Mutations in an antibody Fv designed against a ribosomal subunit interface protein

The target is the ribosomal subunit interface protein from Gammaproteobacteria.

Target sequence: MINITSKQFNVTDSIRERLNSRFEKLAKHEVPLNTPHVIITQERQQFKIEATVNIANGKLFAQAKAEDLYVAITALGQKLERQLNKQTHKAESSRRQRPVFEEPEEITDEAAA

Starting Fv, numbered sequentially along each chain: VH: QVQLQESGPGLVKPSETLSLTCTVSGFSDTYYRLHWVRQAPGKGLEWLGVITNQLEISYNTPFTSRLTISVDTSKNQFSLKLSSVTAADTAVYYCARVDIFGNYHWGQGTLVTVSS VL: EIVLTQSPDFQSVTPKEKVTITCRASQSVGSLLHWYQQKPDQSPKLLIKHAEVLVSGIPSRFSGSGSGTDFTLTINSLEAEDAATYYCQQSTGLSLTFGQGTKLEIK

Folding the sequences together gives this model.
Amino acid sequence: MINITSKQFNVTDSIRERLNSRFEKLAKHEVPLNTPHVIITQERQQFKIEATVNIANGKLFAQAKAEDLYVAITALGQKLERQLNKQTHKAESSRRQRPVFEEPEEITDEAAA
Amino acid sequence: QVQLQESGPGLVKPSETLSLTCTVSGFSDTYYRLHWVRQAPGKGLEWLGVITNQLEISYNTPFTSRLTISVDTSKNQFSLKLSSVTAADTAVYYCARVDIFGNYHWGQGTLVTVSS
Amino acid sequence: EIVLTQSPDFQSVTPKEKVTITCRASQSVGSLLHWYQQKPDQSPKLLIKHAEVLVSGIPSRFSGSGSGTDFTLTINSLEAEDAATYYCQQSTGLSLTFGQGTKLEIK
């Protein structure tokens, strides 16, 4: 179950379903994704979405901005997928001791200018 | 399911004000952008304006002096008033709602004829 | 102001053939471009959203492509019921802009 927080609007069942579907695609990487927490913020005409996901050896963070939530969630999922791919490759070579931790990626938002 | 229905008089005299209401079923969602769009007979789609759940309003430039858009969330209605109409304002008027995912839901449209 | 220019304005097409309609934006709209079908006396019907995403319930013969300023709607095997006018629409910011329309007729 994804923990979803919004500052400016109600989190509807359709938002939950969209995020659940996106996180289900991430499950193909066979890394348990524990207690995902998603924060959605509306800033004028854009949405900022942030995710924190616990994994066995650390946390994943990602964020994205877009003009609608469909695009924002798609971008978030792609960033988390890239981090999971790095995690899987890195974990095989450094499995012996340390948690894998990835810094949040940030999208440059040229539309905000 | 979200449904939109335009209503108002089908005939308006020149120089008078055209008034339309859009009733939106399922208006419990706190996110929305509500647009008015019109289509003159045999012509393309023309955007008129928008009101958002944050009460931001934007009008298409040619209409800024004549157009008023408003919303009454207690009645699930949003409204259009276009003043000083001429025959050029004869069109089918549509309301449309954009959800948080960028999906558009359109009303059936209502024909307004401006004639003496 | 963003201007959308469609091409062609009109096309007469034989059933089963491939149809391509283009839409060019005067400035980048990213992926925020959508395609509609409109038949006489009907409201516009959304076919493709976000340039390439087929809307649920729309036949798979419809597809969209492009990003930025150049976009294409494709009907891979035209059917008689596809005779209609097609519009592109952009949704950057609060305003909407529509292309001028492309009318498809059946030969």
């Amino acid at each position: 179950m994804i923990n979803i927080t919004s500052k400016q609007f109600n989190v509807t069942d359709s938002i939950r379903e969209r995020l659940n579907s996106r996180f289900e695609k991430l499950a193909k990487h066979e890394v348990p994704l524990n207690t995902p927490h998603v924060i959605i913020t509306q800033e004028r005409q854009q949405f900022k979405i942030e995710a924190t996901v616990n994994i066995a050896n650390g946390k994943l963070f990602a964020q994205a901005k877009a003009e609608d939530l469909y695009v924002a969630i798609t971008a978030l999922g792609q960033k988390l997928e890239r981090q999971l791919n790095k995690q899987t490759h890195k974990a095989e070579s450094s499995r012996r001791q340390r948690p894998v931790f990835e810094e949040p990626e940030e999208i440059t938002d040229e539309a905000a200018a | 399911q979200v449904q939109l229905q335009e209503s108002g008089p089908g005939l308006v005299k020149p120089s008078e004000t055209l008034s339309l209401t859009c009733t939106v079923s399922g208006f419990s969602d706190t996110y929305y952008r509500l647009h008015w769009v019109r289509q003159a007979p045999g012509k393309g789609l023309e955007w008129l304006g928008v009101i958002t759940n944050q009460l931001e309003i934007s009008y298409n430039t040619p209409f800024t002096s004549r157009l008023t858009i408003s919303v009454d969330t207690s009645k699930n209605q949003f409204s259009l008033k276009l003043s000083s109409v001429t025959a050029a304002d004869t069109a089918v008027y549509y309301c449309a709602r954009v959800d948080i995912f960028g999906n558009y839901h359109w009303g059936q449209g209502t024909l307004v004829t401006v004639s003496s | 102001e963003i201007v959308l220019t469609q091409s062609p304005d009109f096309q007469s097409v034989t059933p089963k053939e491939k149809v391509t309609i283009t839409c060019r934006a005067s400035q980048s709209v990213g992926s925020l471009l959508h395609w509609y079908q409109q038949k006489p006396d009907q409201s516009p019907k959304l076919l493709i959203k976000h340039a390439e995403v087929l809307v649920s319930g729309i036949p798979s013969r419809f597809s969209g492509s492009g990003s930025g300023t150049d976009f294409t709607l494709t009907i891979n095997s035209l059917e008689a019921e596809d005779a209609a006018t097609y519009y592109c629409q952009q949704s950057t910011g609060l305003s909407l802009t529509f292309g001028q329309g492309t009318k498809l007729e059946i030969k």

Every effect comes from comparing predicted interfaces, so both structures and outcomes are computed rather than measured.

1. Heavy T30D with light S31V is predicted to boost binding, and the pair enters the working design. Heavy Thr30 grazes target Phe9 and Asn10, whereas Asp30 has no consistent partner in this model. Light residue 31 only brushes target Val71, whether as serine or valine. Valine may better suit that nonpolar neighbour, but the contacts do not explain the gain.

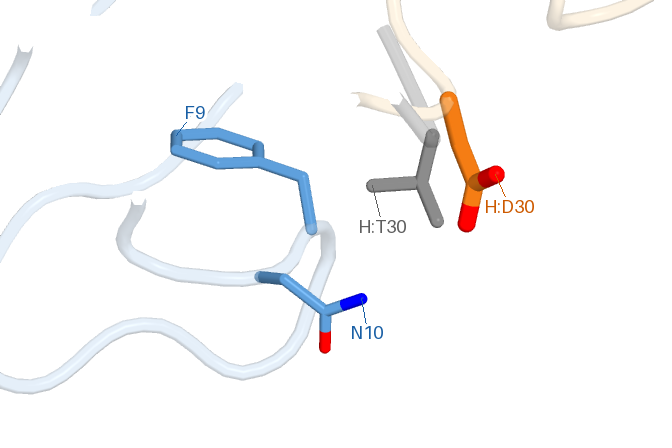
Heavy T30D beside target Phe9 and Asn10, with the old side chain gray, the new one orange and target residues blue. Only one of the repeated predictions is pictured each time, with dashes for its possible hydrogen bonds; only those that persist from model to model count as bonds in the text.

2. Adding heavy Y31W and R33K boosts predicted binding, and both mutations are kept. Heavy Tyr31 lies against target Gln42 and Phe47, but Trp31 makes no lasting contact. Heavy Arg33 hydrogen-bonds to the backbone of target Gln45, which Lys33 only skims, and heavy Ile100 leaves target Phe9. In exchange, heavy Tyr32 meets target Phe47 and hydrogen-bonds to the Glu67 backbone, while heavy Asn53 bonds to target Gln42. The benefit may therefore come through these neighbours.

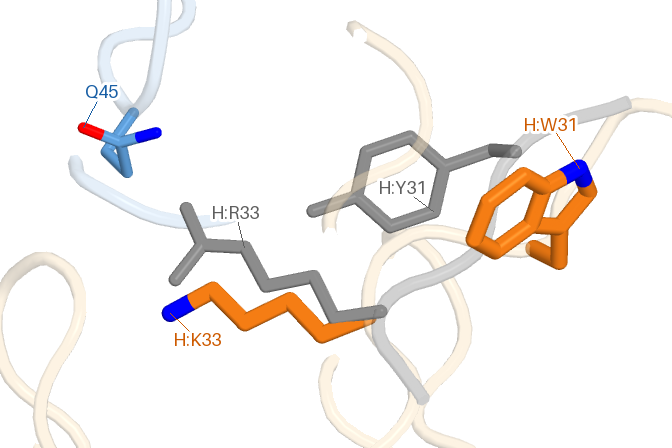
Heavy Y31W and R33K near target Gln45, with the old binder laid onto the new pose.

3. The reversion heavy W31Y, paired with light V31K, is predicted to diminish binding and is discarded. Neither aromatic residue at heavy 31 engages the target steadily here. In the working design, light Val31 now rests against target Val71, a contact that Lys31 lacks. Exchanging a small hydrophobic contact for a flexible, charged side chain plausibly contributes to the loss.

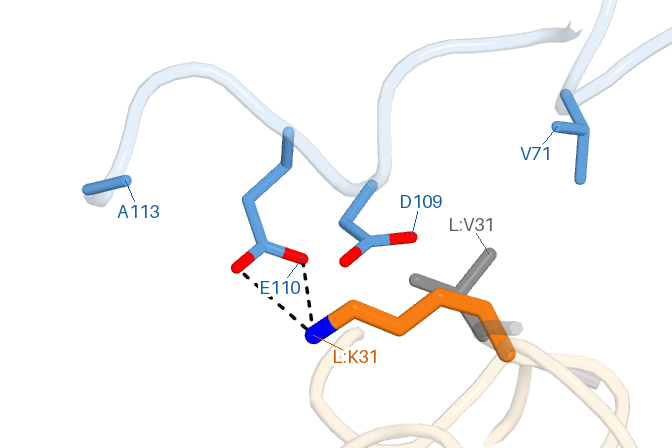
Light V31K with target Val71, Asp109, Glu110 and Ala113.

4. Predicted binding diminishes with the reversions heavy K33R and light V31S, so the working design stands. Heavy Arg33, like the lysine, only skims target Gln45, and light Ser31 retains little of valine's contact with target Val71. Heavy Trp31 engages target Gln42 and Phe47, and heavy Ile100 regains target Phe9, but the heavy Tyr32 and Asn53 contacts from step 2 disappear. Either that rearrangement or the missing valine could be responsible.

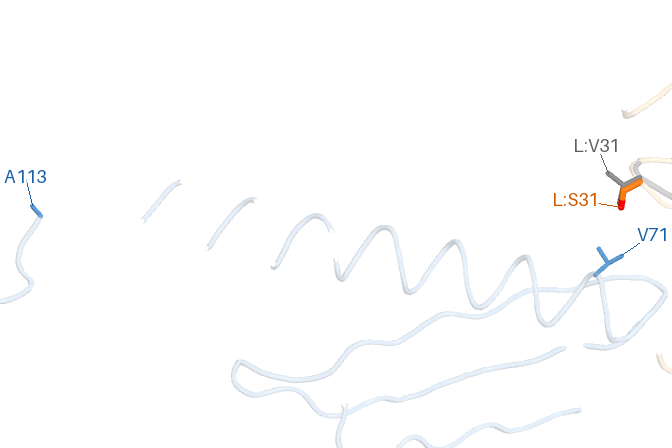
Light V31S with target Val71 and Ala113.

5. Heavy G102H and light V31M are predicted to diminish binding sharply, and neither is retained. Beforehand, heavy Gly102 grazes target Asp68 and light Val31 contacts target Val71. The mutant cannot be placed reliably, leaving its contacts unknown. Histidine may crowd the heavy CDR3 loop or disfavor a backbone shape open to glycine, although the longer methionine could also matter.

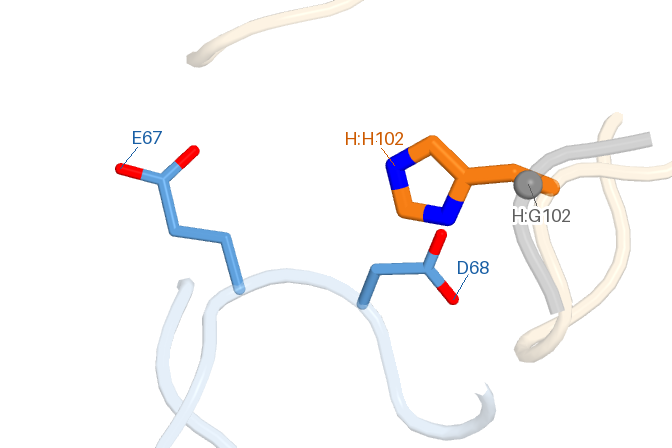
Heavy G102H with target Glu67 and Asp68.

6. Heavy L55G together with heavy N103D boosts modelled binding, and both join the working design. Heavy residue 55 has no persistent target contact before or after. Heavy Asn103 has none either, but Asp103 forms a salt bridge with target Arg18. Adding a complementary charge with little change in size is the likeliest source of the gain, though glycine could also help by relaxing the heavy CDR2 loop.

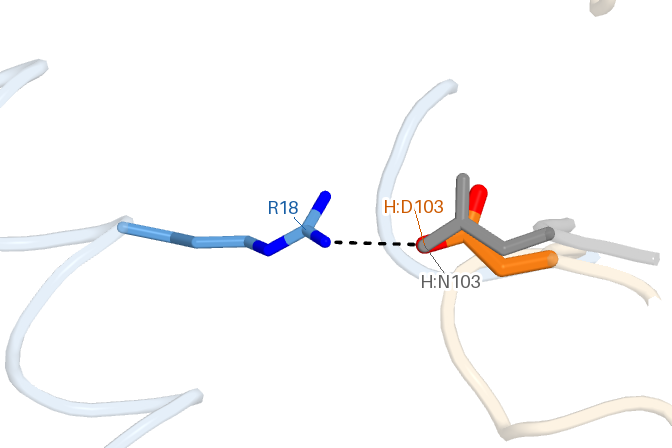
Heavy N103D with target Arg18.

7. With light G93N and L94M, binding is predicted to diminish, and the pair is dropped. Light Asn93 preserves glycine's backbone hydrogen bond to target Glu67, and light Met94 lies against target Gln45 as leucine does. However, heavy Tyr32 loses its bond to the target Glu67 backbone. Because both chains hold this residue, a change on one side may disturb the other.

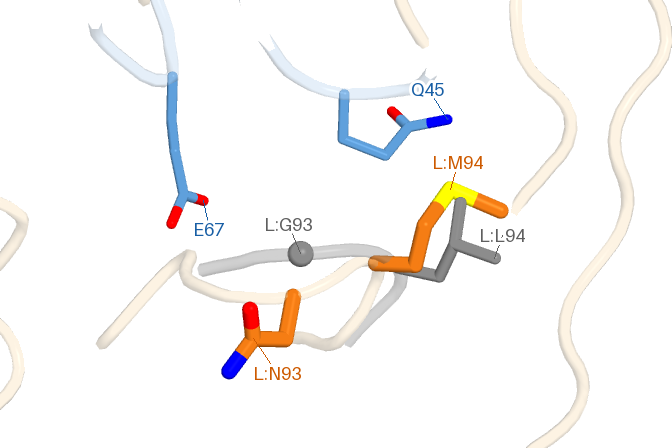
Light G93N and L94M with target Gln45 and Glu67.

8. Heavy F101L plus light V55M diminishes predicted binding and is set aside. Heavy Phe101 covers target Ser14, Ile15, Arg18 and Leu69, whereas Leu101 reaches only Ser14 and Leu69. The heavy Asp103 salt bridge and the backbone bond between heavy Ile100 and target Leu69 also vanish. Light residue 55 stays out of steady contact. Light Leu32 and Lys49 pick up target Asp68 and Tyr70, respectively, which apparently cannot replace the ring's broad coverage of the helices.

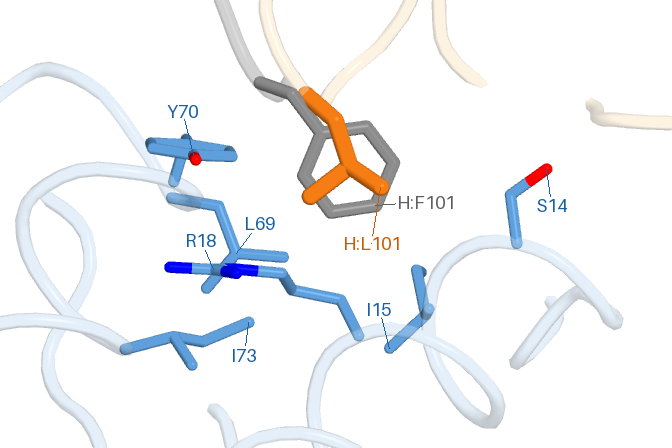
Heavy F101L with target Ser14, Ile15, Arg18, Leu69, Tyr70 and Ile73.

9. Combining heavy Q54R with light H50T greatly diminishes computed binding, leaving the working design unchanged. Heavy Gln54 normally sits against target Gln42, while light His50 hydrogen-bonds to target Asp68 and contacts both Asp68 and Tyr70. The model gives no dependable placement for the mutant. Threonine may be too short to replace histidine, and arginine may be repelled by target Arg44, but this step cannot separate the two.

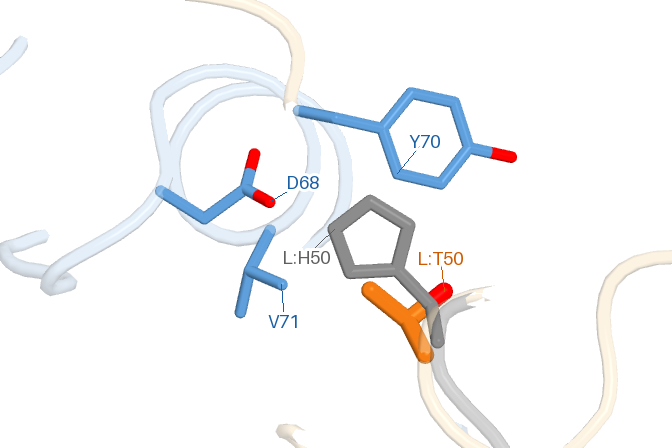
Light H50T with target Asp68, Tyr70 and Val71.

10. Heavy D29L and F101R are predicted to diminish binding severely and are rejected. In the working design, heavy Asp29 lies against target Asn10 and hydrogen-bonds to it, and heavy Phe101 spans the target helices. The mutant's position is too uncertain to assign contacts. A leucine side chain cannot supply that hydrogen bond, and arginine would presumably be poorly accommodated beside target Arg18 and the nonpolar Ile15 and Leu69.

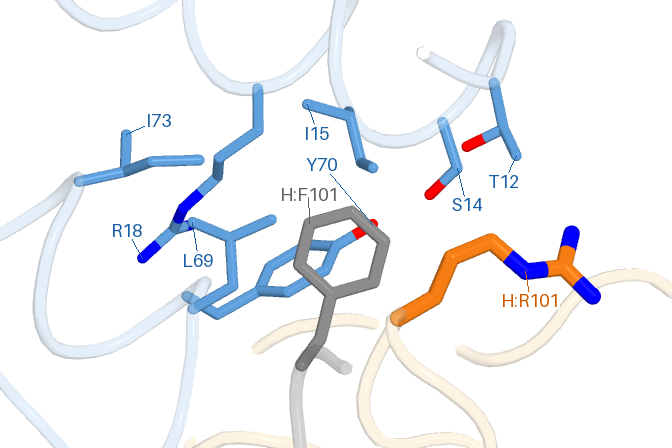
Heavy F101R with target Thr12, Ser14, Ile15, Arg18, Leu69, Tyr70 and Ile73.

11. For light G93E with L94F, predicted binding is greatly diminished, and neither mutation is kept. Light Glu93 loses the backbone hydrogen bond to target Glu67 and hardly meets that residue, consistent with repulsion between carboxylates. Light Phe94 still contacts target Gln45, but heavy Glu56 no longer hydrogen-bonds to it, perhaps because the ring intrudes. The salt bridge from heavy Asp103 to target Arg18 is also lost.

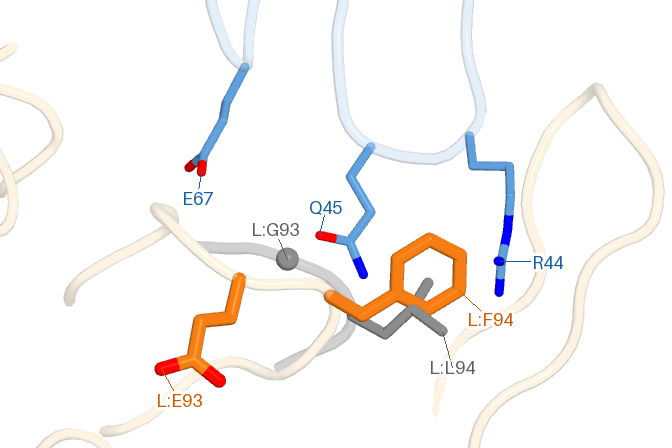
Light G93E and L94F with target Arg44, Gln45 and Glu67.

12. Heavy F101L, this time with heavy D103N, is predicted to diminish binding and is not adopted. Heavy Leu101 keeps target Ser14, Ile15 and Leu69 and adds Tyr70, but misses Arg18, while neutral heavy Asn103 gives up the salt bridge. Heavy Gln54 gains target Arg44, and light Lys49 gains target Tyr70. As in step 8, both heavy-chain positions release target Arg18, suggesting that it is a valuable anchor.

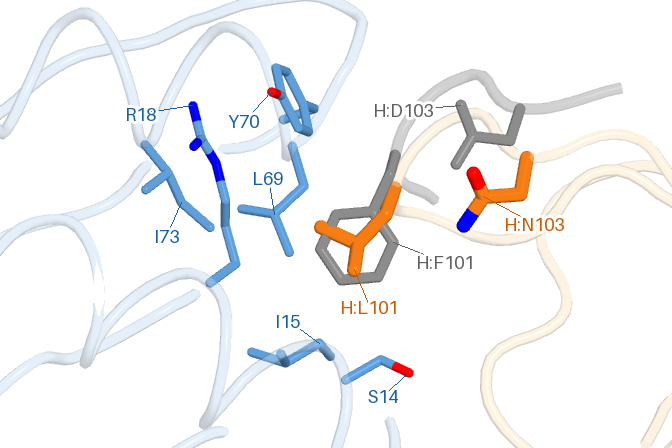
Heavy F101L and D103N with target Ser14, Ile15, Arg18, Leu69, Tyr70 and Ile73.

13. Heavy I100P with light H50Y strongly diminishes modelled binding, so the working design remains. Heavy Pro100 retains isoleucine's contacts with target Phe9, Phe47 and Leu69 and adds a backbone bond to Tyr70, but loses Ile15. Light Tyr50 touches target Asp68, Tyr70 and now Val71 without histidine's hydrogen bond to Asp68. Heavy Phe101 trades target Ser14 for Tyr70 and Ile73. The lost interactions may outweigh the new ones, or proline may strain the loop.

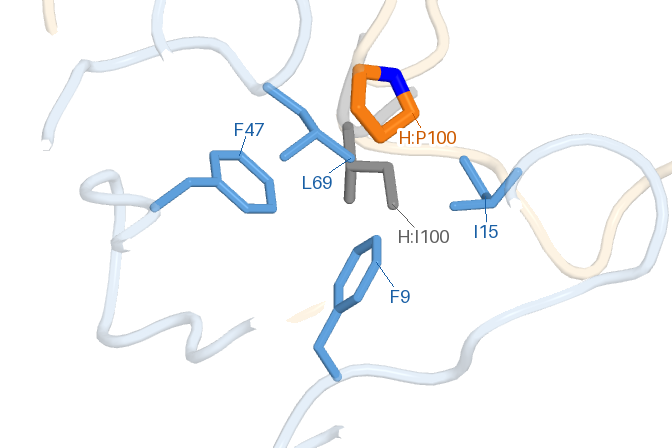
Heavy I100P with target Phe9, Ile15, Phe47 and Leu69.

14. Light V53T and L94F together diminish predicted binding and are discarded. Light Thr53 replaces valine's nonpolar contact with target Tyr70 by a hydrogen bond, which may not repay the cost of shedding water. Light Phe94 stays against target Gln45, but heavy Glu56 loses its bond to that residue, as in step 11, again suggesting crowding. Heavy Tyr32 also releases the target Glu67 backbone.

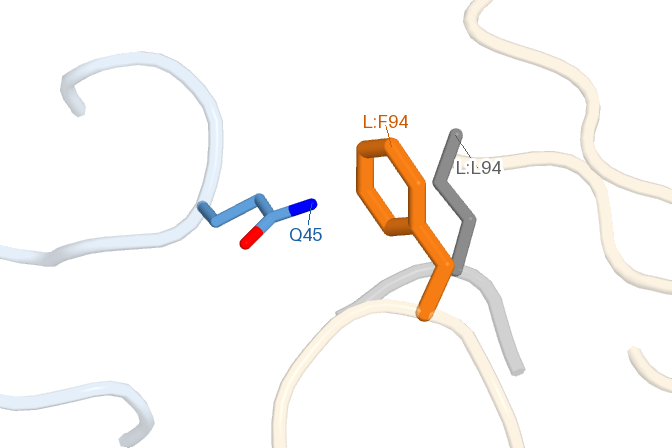
Light L94F with target Gln45.

15. Heavy D30Q and F101Q are predicted to diminish binding markedly, and neither is carried forward. Heavy Asp30 by now hydrogen-bonds to target Thr12, whereas Gln30 merely brushes target Gln8. Heavy Gln101 holds only target Ser14, suggesting that an amide poorly replaces the hydrophobic ring. The Fv shifts, bringing heavy Trp31 onto target Phe47 and heavy Thr52 and Asn53 onto target Gln45, while heavy Asp29 and Tyr32 lose their hydrogen bonds.

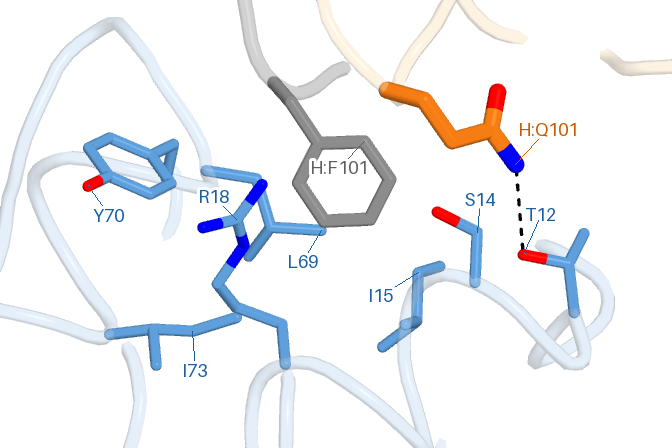
Heavy F101Q with target Thr12, Ser14, Ile15, Arg18, Leu69, Tyr70 and Ile73.

16. Pairing heavy I100L with F101Q diminishes computed binding steeply, and both are dropped. Heavy Leu100 touches the same residues as isoleucine but lacks the backbone bond to target Leu69. Heavy Gln101 hydrogen-bonds to target Thr12 and keeps Ser14 and Ile15, yet leaves Arg18 and Leu69. The Fv again moves, gaining contacts through heavy Asp30 and Trp31 while losing the heavy Asp29 and Tyr32 bonds. Glutamine, common to both shifted complexes, is the likely cause, though it is never tested alone.

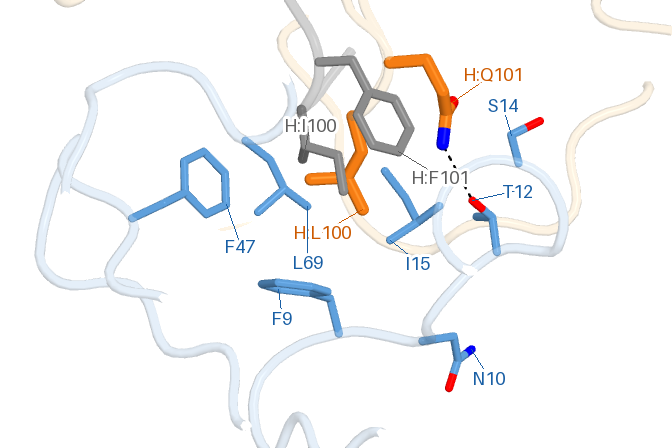
Heavy I100L and F101Q with target Phe9, Asn10, Thr12, Ser14, Ile15, Phe47 and Leu69.

17. Heavy Q54Y and light V53Y leave predicted binding essentially unchanged, and the working design is retained. Heavy Tyr54 contacts target Arg44 instead of Gln42, and light Tyr53 rests on target Tyr70 as valine does. Heavy Asp29 loses its bond to target Asn10, and heavy Glu56 parts from target Arg44. Both sites appear to accommodate a ring, although opposing effects could be cancelling.

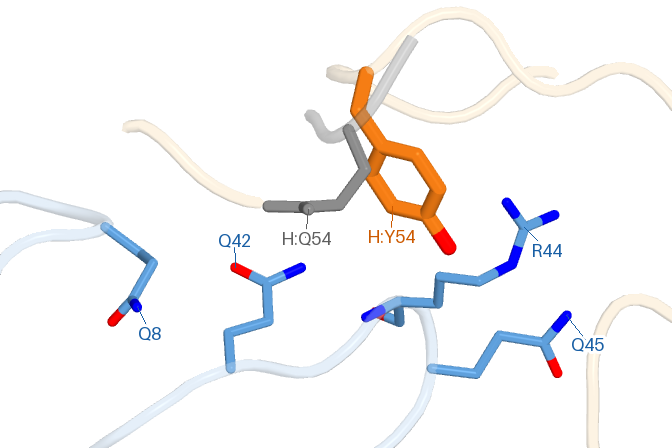
Heavy Q54Y with target Gln8, Gln42, Arg44 and Gln45.

18. Light T92Q with L94V is predicted to diminish binding and is not kept. Light residue 92 only grazes target Glu67 in either form, and light Val94 maintains contact with target Gln45. Between them, however, light Gly93 loses its backbone hydrogen bond to target Glu67. The flanking side chains may help position the loop for that bond.

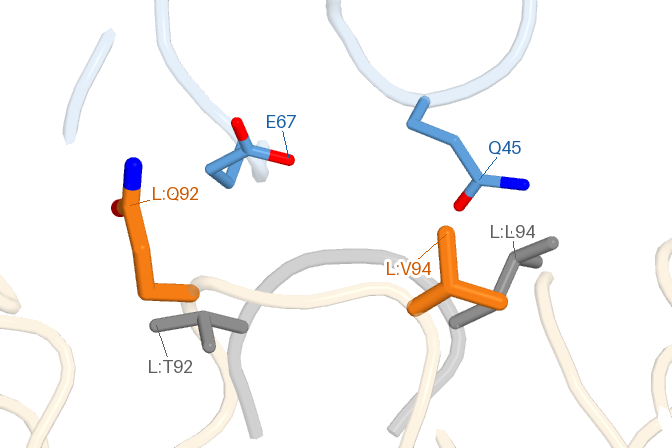
Light L94V and T92Q with target Gln45 and Glu67.

The best design overall is the working design from step 6, carrying heavy T30D, Y31W, R33K, L55G and N103D and light S31V. It is predicted to bind far better than the starting Fv, and its interface is modelled with confidence.

Final sequence: VH: QVQLQESGPGLVKPSETLSLTCTVSGFSDDWYKLHWVRQAPGKGLEWLGVITNQGEISYNTPFTSRLTISVDTSKNQFSLKLSSVTAADTAVYYCARVDIFGDYHWGQGTLVTVSS VL: EIVLTQSPDFQSVTPKEKVTITCRASQSVGVLLHWYQQKPDQSPKLLIKHAEVLVSGIPSRFSGSGSGTDFTLTINSLEAEDAATYYCQQSTGLSLTFGQGTKLEIK

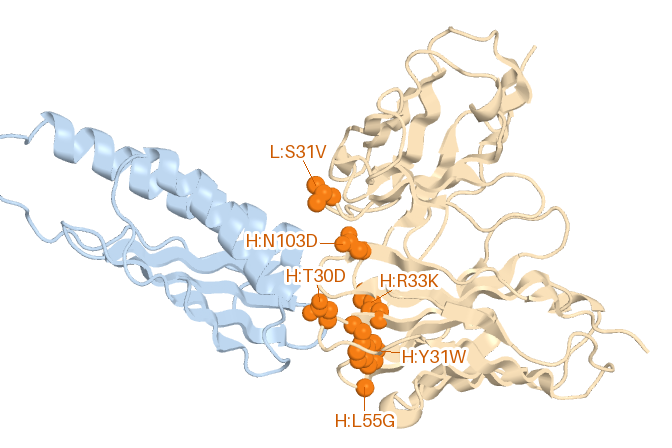
The final complex, with the target pale blue, the binder pale orange and side chains that differ from the start as orange spheres.

The predictions favor a hydrophobic heavy CDR3 tip with an acidic residue beside it. Heavy Ile100 fits against target Phe9, Ile15, Phe47 and Leu69 and bonds to the Leu69 backbone. The aromatic heavy Phe101 covers target Ser14, Ile15, Arg18 and Leu69, and heavy Asp103 pairs with target Arg18.

Largely polar contacts surround this core. Heavy Asp29, Asp30, Asn53 and Glu56 hydrogen-bond to target Asn10, Thr12, Gln42 and Gln45, respectively. Heavy Tyr32 links target Phe47 and the Glu67 backbone, possibly helped by heavy Trp31 and Lys33. On the light chain, the models prefer His50 for its bond to target Asp68, Gly93 for its backbone bond to target Glu67, and moderately sized nonpolar residues at 31 and 94, facing target Val71 and Gln45. Heavy 54 and light 53 tolerate tyrosine together.

The predictions disfavor smaller, polar or positive replacements for heavy Phe101, changes at heavy Ile100 or light His50, bulk at heavy 102, an acid at light 93 and a ring at light 94. Because every step pairs two mutations, these preferences for individual positions remain inferences.